Fitting a minibinder to a VapC toxin

The surface this binder covers is a largely hydrophobic stretch of helices and loops, where aromatic rings lie among leucines, isoleucines and prolines. It belongs to a VapC family toxin from a type II toxin-antitoxin system in Cyanophyceae. The 63-residue binder lays its second and third helices across it.

Target sequence: MSGLLLDTHILLWYFQDHPNLKRETIEQLENPANALYISLISLWEIAIKINIGKLNLGCSFPELFGLLERFDIEILPLTVPDIEFYINLPLHHRDPFDRILIAQAINHSLTLISYDAIFNVYSFAKPSE

Starting binder: MLEELYNQLTPEEQEKFLEQFPDAKKFFEELEKQGKDPEKLRNSAYALMMLMIMEIKEARKQQ

Folding the sequences together gives this model.
């Protein structure tokens, strides 16, 4: 049993059945042995991008929560320890959303599912054995 | 402390933080409607506000 933390792109592509989502990723997400998580910070990112016109979700923001339930995706709350870990992460990049996801993946022993190569510079991608 | 972090901001930076506050409030109100644990929501709201302040301070260093 593994916990998978989805980044914002993976989540939205999964909902959309988007061709950018690789077959092996779909197989991971659909494997019932894997528990799926989306960070509260990713939902915040979505809300911001809709408000500033950088994202067309294709549904209302409240409807997103129905999709999360339908796809059995849990919301990972944001905690002060997550922020404290985020502060102490090496500054390999400037995107605060990416940094907090890395902090949460490490703190909660989750496998971060993302195609962004920048995540490879942190030693967090290995599943717990 | 969140208040201490806020007080470390310049007045211009405090204004930037306060501009985001209505959006954050609306966001957590929607989560509350979804029946999420109230204690976890309060803790997440505190953590998000810490992150917002720290990002404003980080932008200072990159200028």
């Amino acid at each position: 049993m593994s916990g998978l933390l989805l980044d914002t792109h993976i989540l939205l592509w999964y909902f959309q059945d988007h061709p950018n989502l690789k077959r092996e990723t779909i197989e991971q997400l659909e494997n019932p042995a894997n528990a799926l998580y989306i960070s509260l910070i990713s939902l915040w990112e979505i809300a911001i991008k809709i408000n500033i016109g950088k994202l067309n979700l294709g549904c209302s923001f409240p409807e997103l929560f129905g999709l999360l339930e339908r796809f059995d995706i849990e919301i990972l709350p944001l905690t002060v320890p997550d922020i404290e870990f985020y502060i102490n992460l090496p500054l390999h990049h400037r995107d605060p959303f990416d940094r907090i996801l890395i902090a949460q993946a490490i703190n909660h022993s989750l496998t971060l599912i993302s195609y962004d190569a920048i995540f490879n510079v942190y030693s967090f991608a290995k599943p717990s054995e | 402390m969140l208040e201490e972090l806020y007080n470390q901001l310049t007045p211009e930076e405090q204004e930037k933080f306060l501009e985001q506050f209505p959006d954050a409030k609306k966001f957590f109100e929607e989560l509350e409607k979804q029946g999420k644990d109230p204690e976890k929501l309060r803790n997440s709201a505190y953590a998000l506000m810490m992150l917002m302040i720290m990002e404003i301070k980080e932008a200072r260093k990159q200028q």

All structures and outcomes here are computed rather than measured, with each effect inferred by comparing predicted interfaces. Each variant is built on and compared with the reference, the best design so far. Mutations are always in the binder, and target residues are marked as such.

1. F27L+S44K makes the modelled interaction much weaker. In the reference, F27 on helix 2 rests against target L40, L43, W44 and F61, while S44 on helix 3 hydrogen-bonds to the backbone of target L78. The variant cannot be placed reliably, so its contacts are unknown.

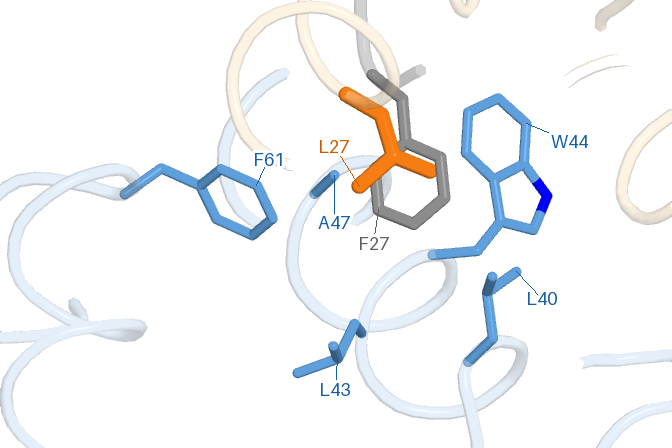
F27L, laid onto the reference pose near target L40, L43, W44 and F61, with the old side chain gray, the new one orange and target residues blue. In every panel, a dashed line is a polar contact in that particular model; the discussion ignores those that don't recur across predictions.

2. With E30W+M54V, the predicted interaction gets weaker. Tryptophan at 30 on helix 2 meets the same target F61, P62 and F65 as glutamate did. On helix 3, the shorter V54 keeps target I87 but loses I83, which may contribute.

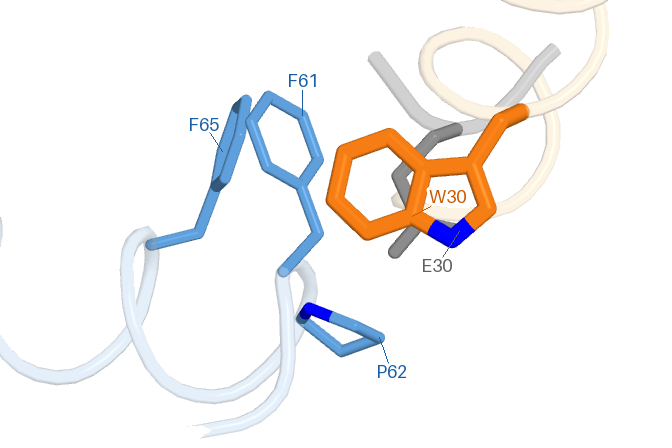
E30W beside target F61, P62 and F65.

3. D23A+Q34R+S44A weakens the computed interaction greatly. On helix 2, D23 originally touches target W44, and Q34 touches target F65. Alanine at 44 lacks the hydroxyl that bonds to the target backbone, a plausible cost, but no dependable pose emerges to show it.

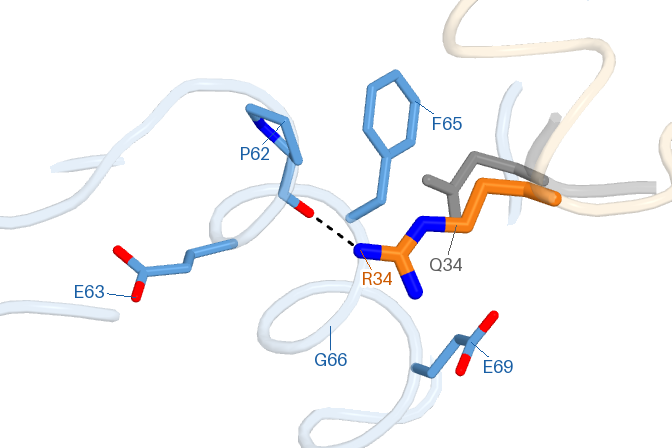
Q34R near target P62, E63, F65 and E69.

4. For S44M+E58W, the modelled interaction is much weaker. Methionine cannot reproduce serine's hydrogen bond, while E58 on helix 3 has no steady target contact to lose in this reference. That points tentatively to position 44, although the variant's placement is uncertain.

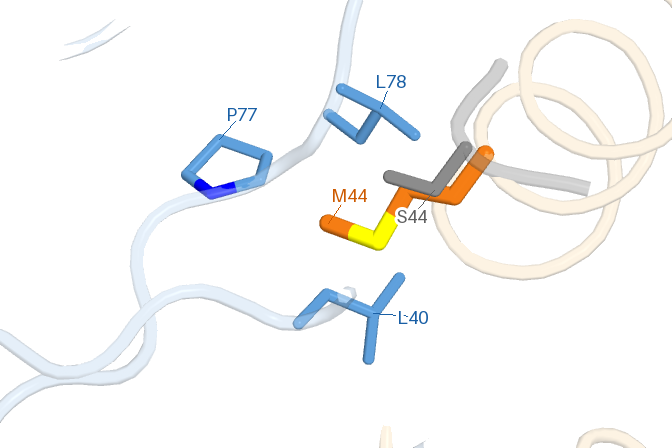
S44M beside target L40, P77 and L78.

5. A47T+L48R+E55I leaves the predicted interaction far weaker, without a reliable pose. Along helix 3 of the reference, A47 nestles against target L78, T79, V80 and I83, L48 meets target W44 and L78, and E55 hydrogen-bonds to target Y86. Putting a charge into leucine's greasy site is one likely problem.

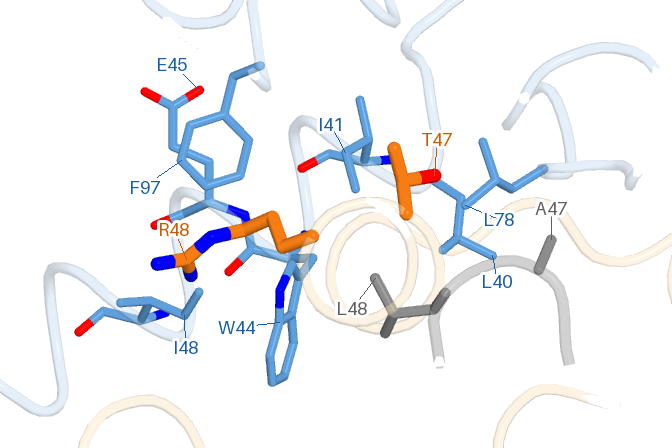
A47T+L48R, laid onto the reference pose near target L40, I41, W44 and L78.

6. D23E+A47K sharply weakens the modelled interaction. Glutamate only lengthens the acid beside target W44, whereas lysine brings bulk and charge to alanine's close fit around target L78. Crowding is plausible, but the pose is too uncertain to confirm it.

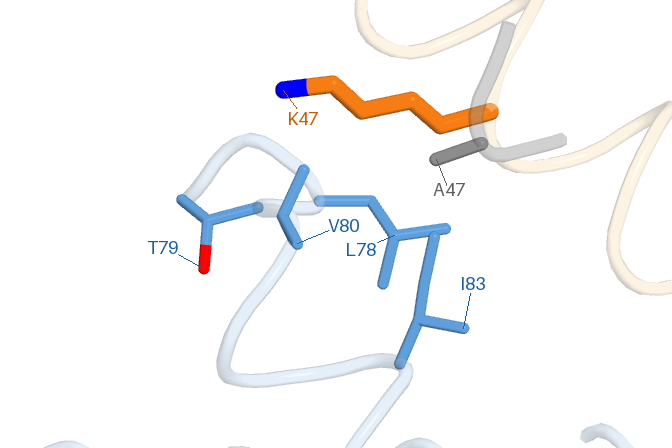
A47K with target L78, T79, V80 and I83.

7. Under F27L+M50Q, the computed interaction becomes much weaker. L27 keeps phenylalanine's partners and adds target F65, but the polar Q50 on helix 3 gives up methionine's contacts with target V80 and I83. D23 also leaves target W44, which binder M52 now touches. Losing the ring, the methionine or both may be responsible.

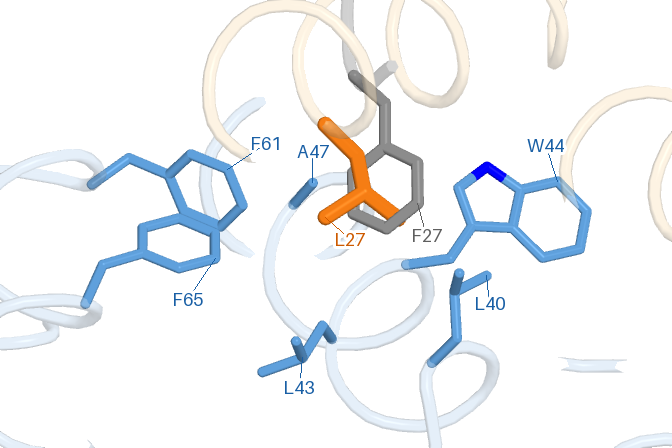
F27L among target L40, L43, W44, F61 and F65.

8. D23L+L48A gives a weaker modelled interaction. L23 extends beyond target W44 to I48 and N51, but A48 loses target W44 and only grazes L78. The space left by trimming position 48 may outweigh the added contacts.

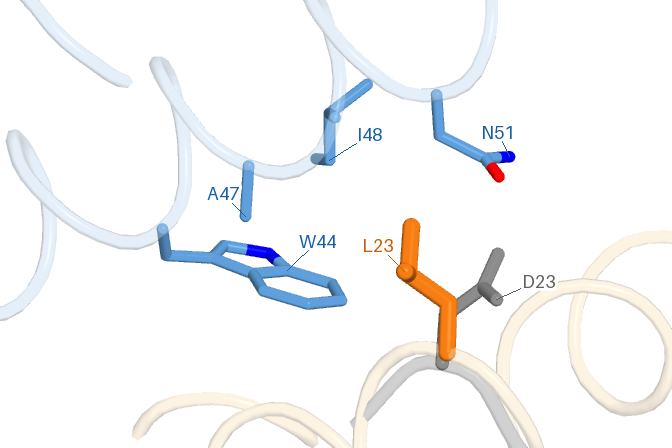
D23L beside target W44, A47, I48 and N51.

9. With L51S+E58F, the predicted interaction weakens greatly, and the binder has no clear placement. L51 on helix 3 normally lies against target I41 and Y86. A small polar serine probably fills that site poorly, though the ring at 58 could also matter.

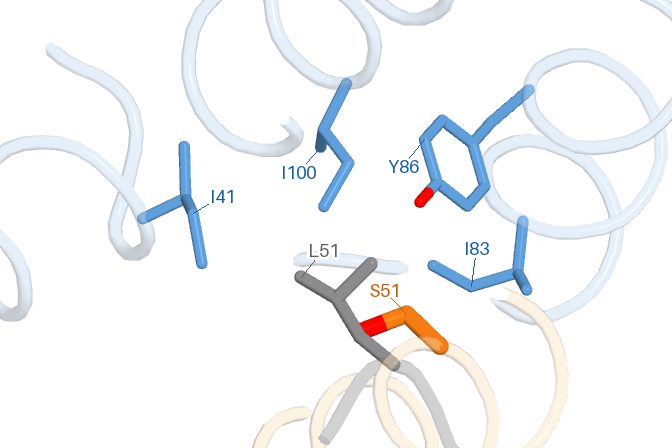
L51S near target I41, I83, Y86 and I100.

10. D23F+F27L weakens the computed interaction. F23 trades target W44 for I48 and N51, and L27 again adds target F65. On the other helix, M50 loses target V80 and I83, suggesting that changes on helix 2 can disturb how helix 3 sits.

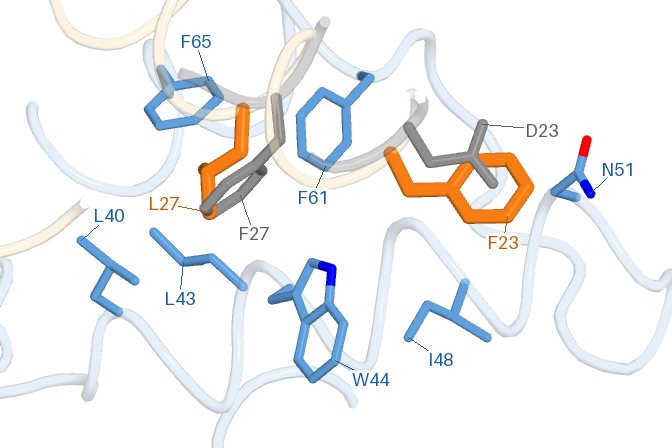
D23F+F27L with target L40, W44, I48, N51 and F61.

11. L51W+M54A+E55A makes the modelled interaction stronger and becomes the reference. W51 keeps target I41 and Y86 and adds I83, P96, F97 and I100. A54 now touches target Y86 instead of I83 and I87, while A55 keeps target P96 but loses the bond to Y86. E58 gains a salt bridge to target R99. The broad indole probably fills a hydrophobic pocket, perhaps with the alanines making room, but their effects cannot be separated.

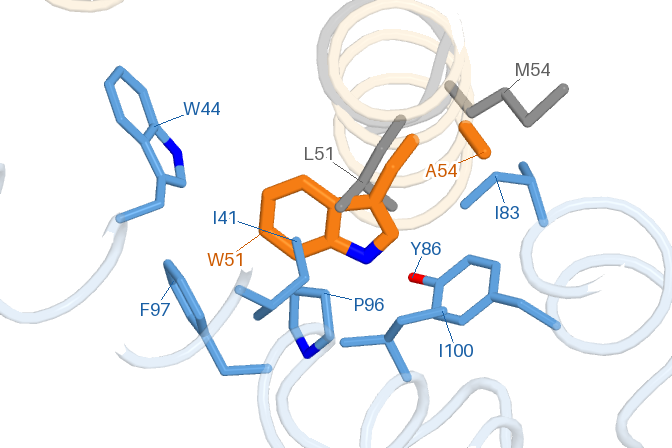
L51W+M54A among target I41, I83, Y86, P96, F97 and I100.

12. For E30I+Q34R+E58L, the predicted interaction is far weaker. I30 retains its predecessor's partners, and R34 adds target P62 to F65. L58 touches target Y86 but cannot form the salt bridge with R99, a likely part of the loss.

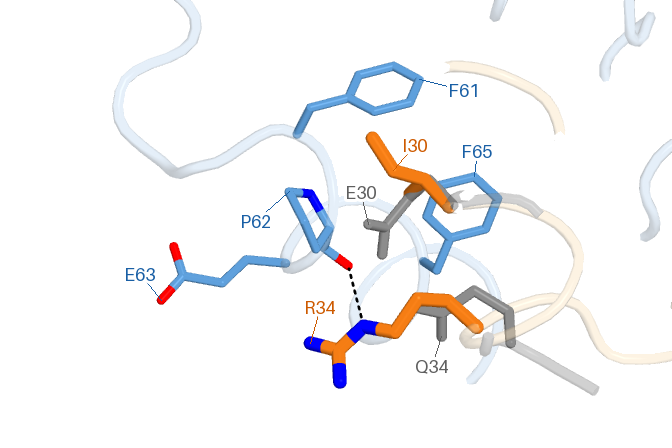
E30I+Q34R beside target F61, P62, E63 and F65.

13. F21L+D23M strengthens the computed interaction, and both mutations carry forward. Position 21 on helix 2 has no steady target contact before or after. M23 gives up aspartate's hydrogen bond to target N51 but lies along target W44, A47, I48 and N51. A flexible nonpolar chain seems to suit this patch, although L21 could help indirectly.

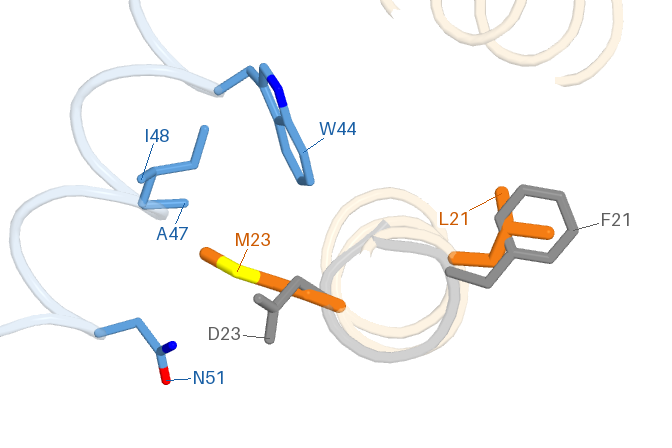
F21L+D23M with target W44, A47, I48 and N51.

14. With E30D+A47I+E58Q, the modelled interaction gets weaker. The shorter D30 keeps only target F61, and Q58 replaces the salt bridge to target R99 with hydrogen bonding. I47 adds target V80 and I83, yet S44 loses its bond to the target L78 backbone. Any of the three could contribute.

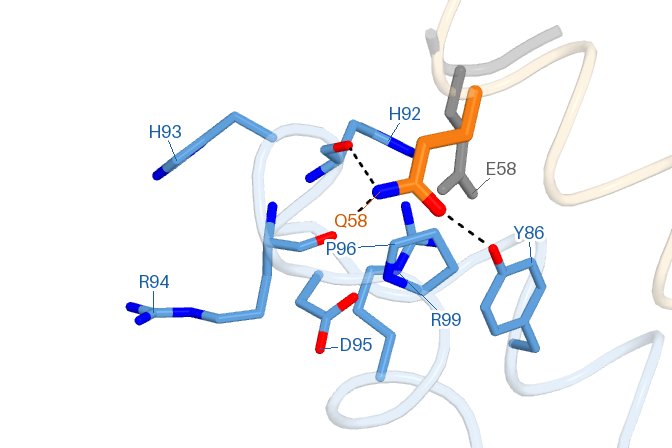
E58Q near target Y86, R94 and R99.

15. W51V+K61Q produces a much weaker predicted interaction. Valine reaches only target I83 and I100, losing the rest of the pocket and tryptophan's hydrogen bond to the backbone of target P96. Position 61 on helix 3 makes no steady contact either way, so the underfilled pocket is the likelier cause.

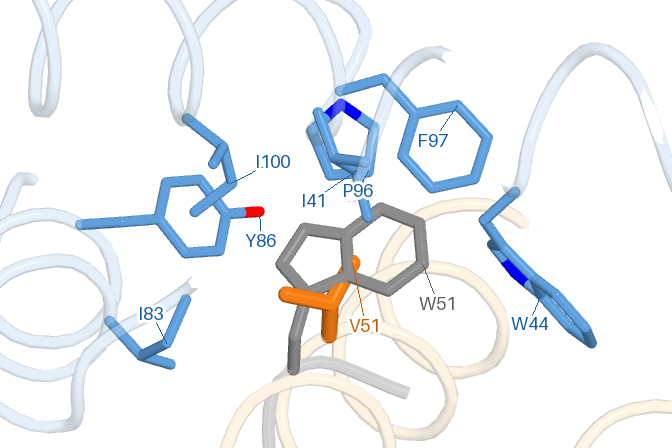
W51V among target I41, I83, Y86, P96, F97 and I100.

16. S44N+W51F+K61A leaves the computed interaction weaker. N44 preserves the bond to target L78 and adds contact with target L40 and P77, while A61 stays off the interface. F51 keeps most of the pocket but misses target I83 and has no ring NH to offer target P96, which may explain the decline.

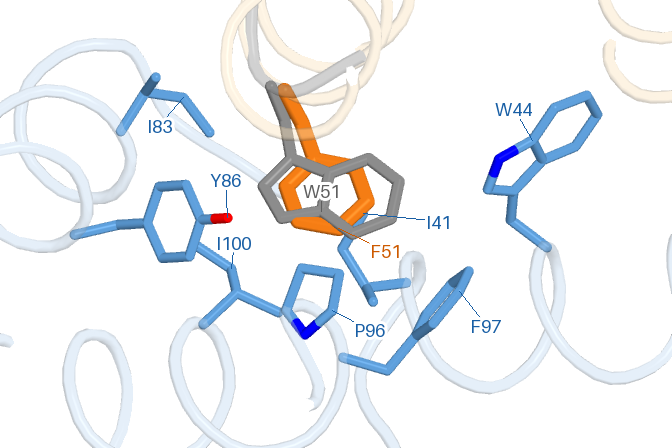
W51F with target I41, I83, Y86, P96, F97 and I100.

17. Under L48V+E58V, the modelled interaction weakens sharply. V48 loses target W44 and merely brushes L40, I41 and L78. V58 still touches target Y86 and R99, but without the hydrogen bond or salt bridge. Valine appears too short for one site and too nonpolar for the other.

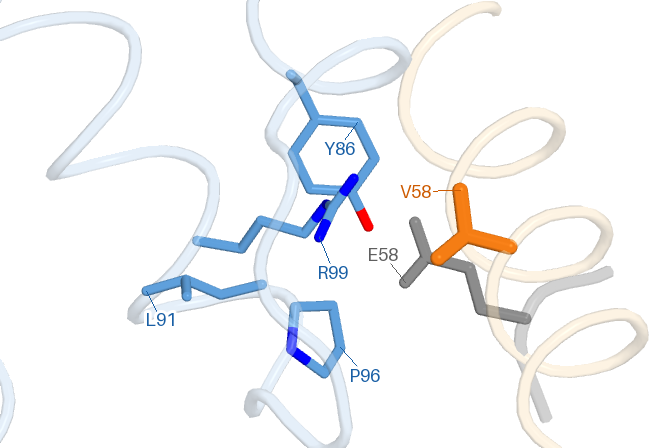
E58V beside target Y86, L91, P96 and R99.

18. L31F+K40T gives a stronger predicted interaction and becomes the reference. On helix 2, L31 touches only target F65, whereas F31 also reaches target L40, L43 and I75. T40 on helix 3 meets target P77, where lysine had no steady partner. F27 also gains target A47, and binder K36 gains target F65. Fuller packing is the probable benefit, and either mutation may supply it.

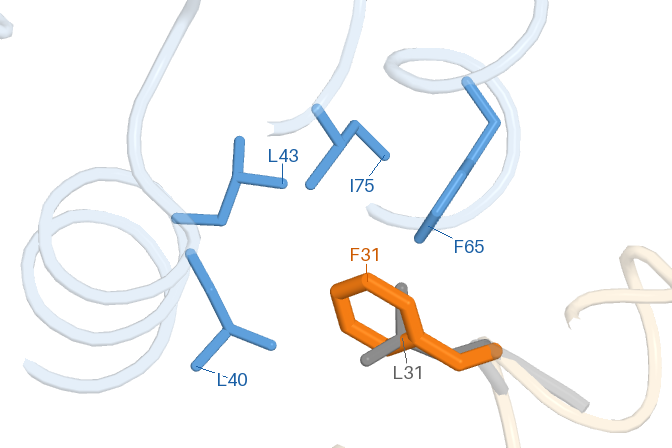
L31F among target L40, L43, F65 and I75.

19. A47I+W51F makes the modelled interaction much weaker. I47 adds target V80 and F51 keeps its hydrophobic neighbours, but the hydrogen bond to target P96 disappears. S44 loses its bond to target L78, and K36 and T40 lose their contacts. The S44 bond also vanishes in variant 14, hinting that isoleucine at 47 nudges helix 3 out of place.

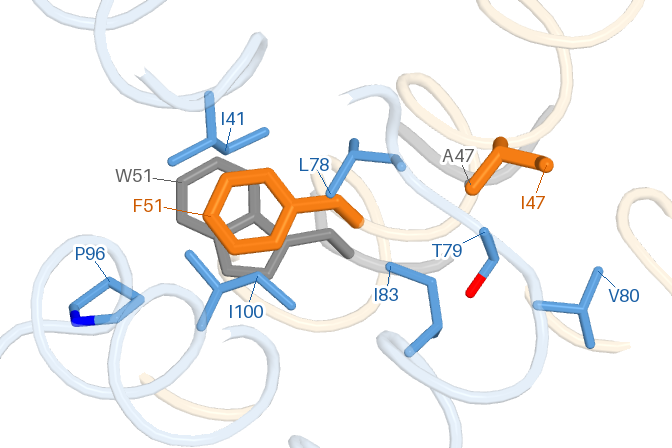
A47I+W51F near target I41, L78, V80, I83 and P96.

The best design is variant 18, whose predicted interaction is far stronger than that of the starting binder. It carries F21L+D23M+L31F+K40T+L51W+M54A+E55A.

Final binder: MLEELYNQLTPEEQEKFLEQLPMAKKFFEEFEKQGKDPETLRNSAYALMMWMIAAIKEARKQQ

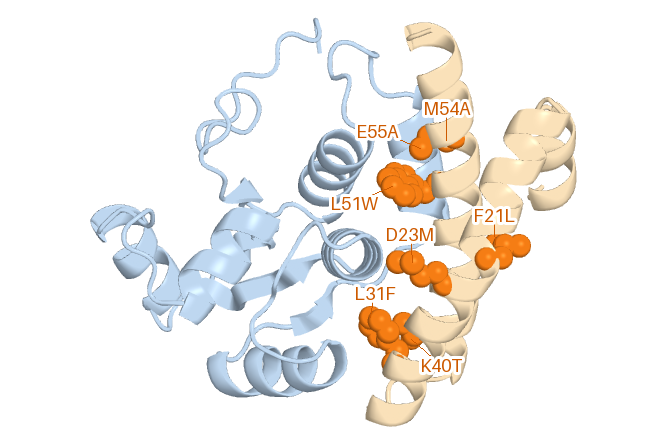
The whole final complex, with the target pale blue, the binder pale orange and side chains that differ from the start as orange spheres.

On this target, the predictions favor broad hydrophobic packing supported by a few polar links. On binder helix 2, that means phenylalanines at 27 and 31 over target L40 and L43, and methionine at 23 along target W44 and I48. On helix 3, they favor tryptophan at 51, which both fills the pocket and bonds to the target P96 backbone, accompanied by alanines at 54 and 55. Leucine at 48 spans target W44 and L78, a small alanine fits at 47, serine at 44 bonds to the target L78 backbone, and glutamate at 58 pairs with target R99.

The predictions disfavor shrinking binder positions 27, 48 or 51, adding bulk at 47, removing the hydrogen-bonding group at 44, and losing the negative charge at 58. Because every variant combines mutations, these preferences are inferences from recurring patterns. Touching more target residues is not enough in itself, especially when an existing hydrogen bond or snug fit is lost along the way.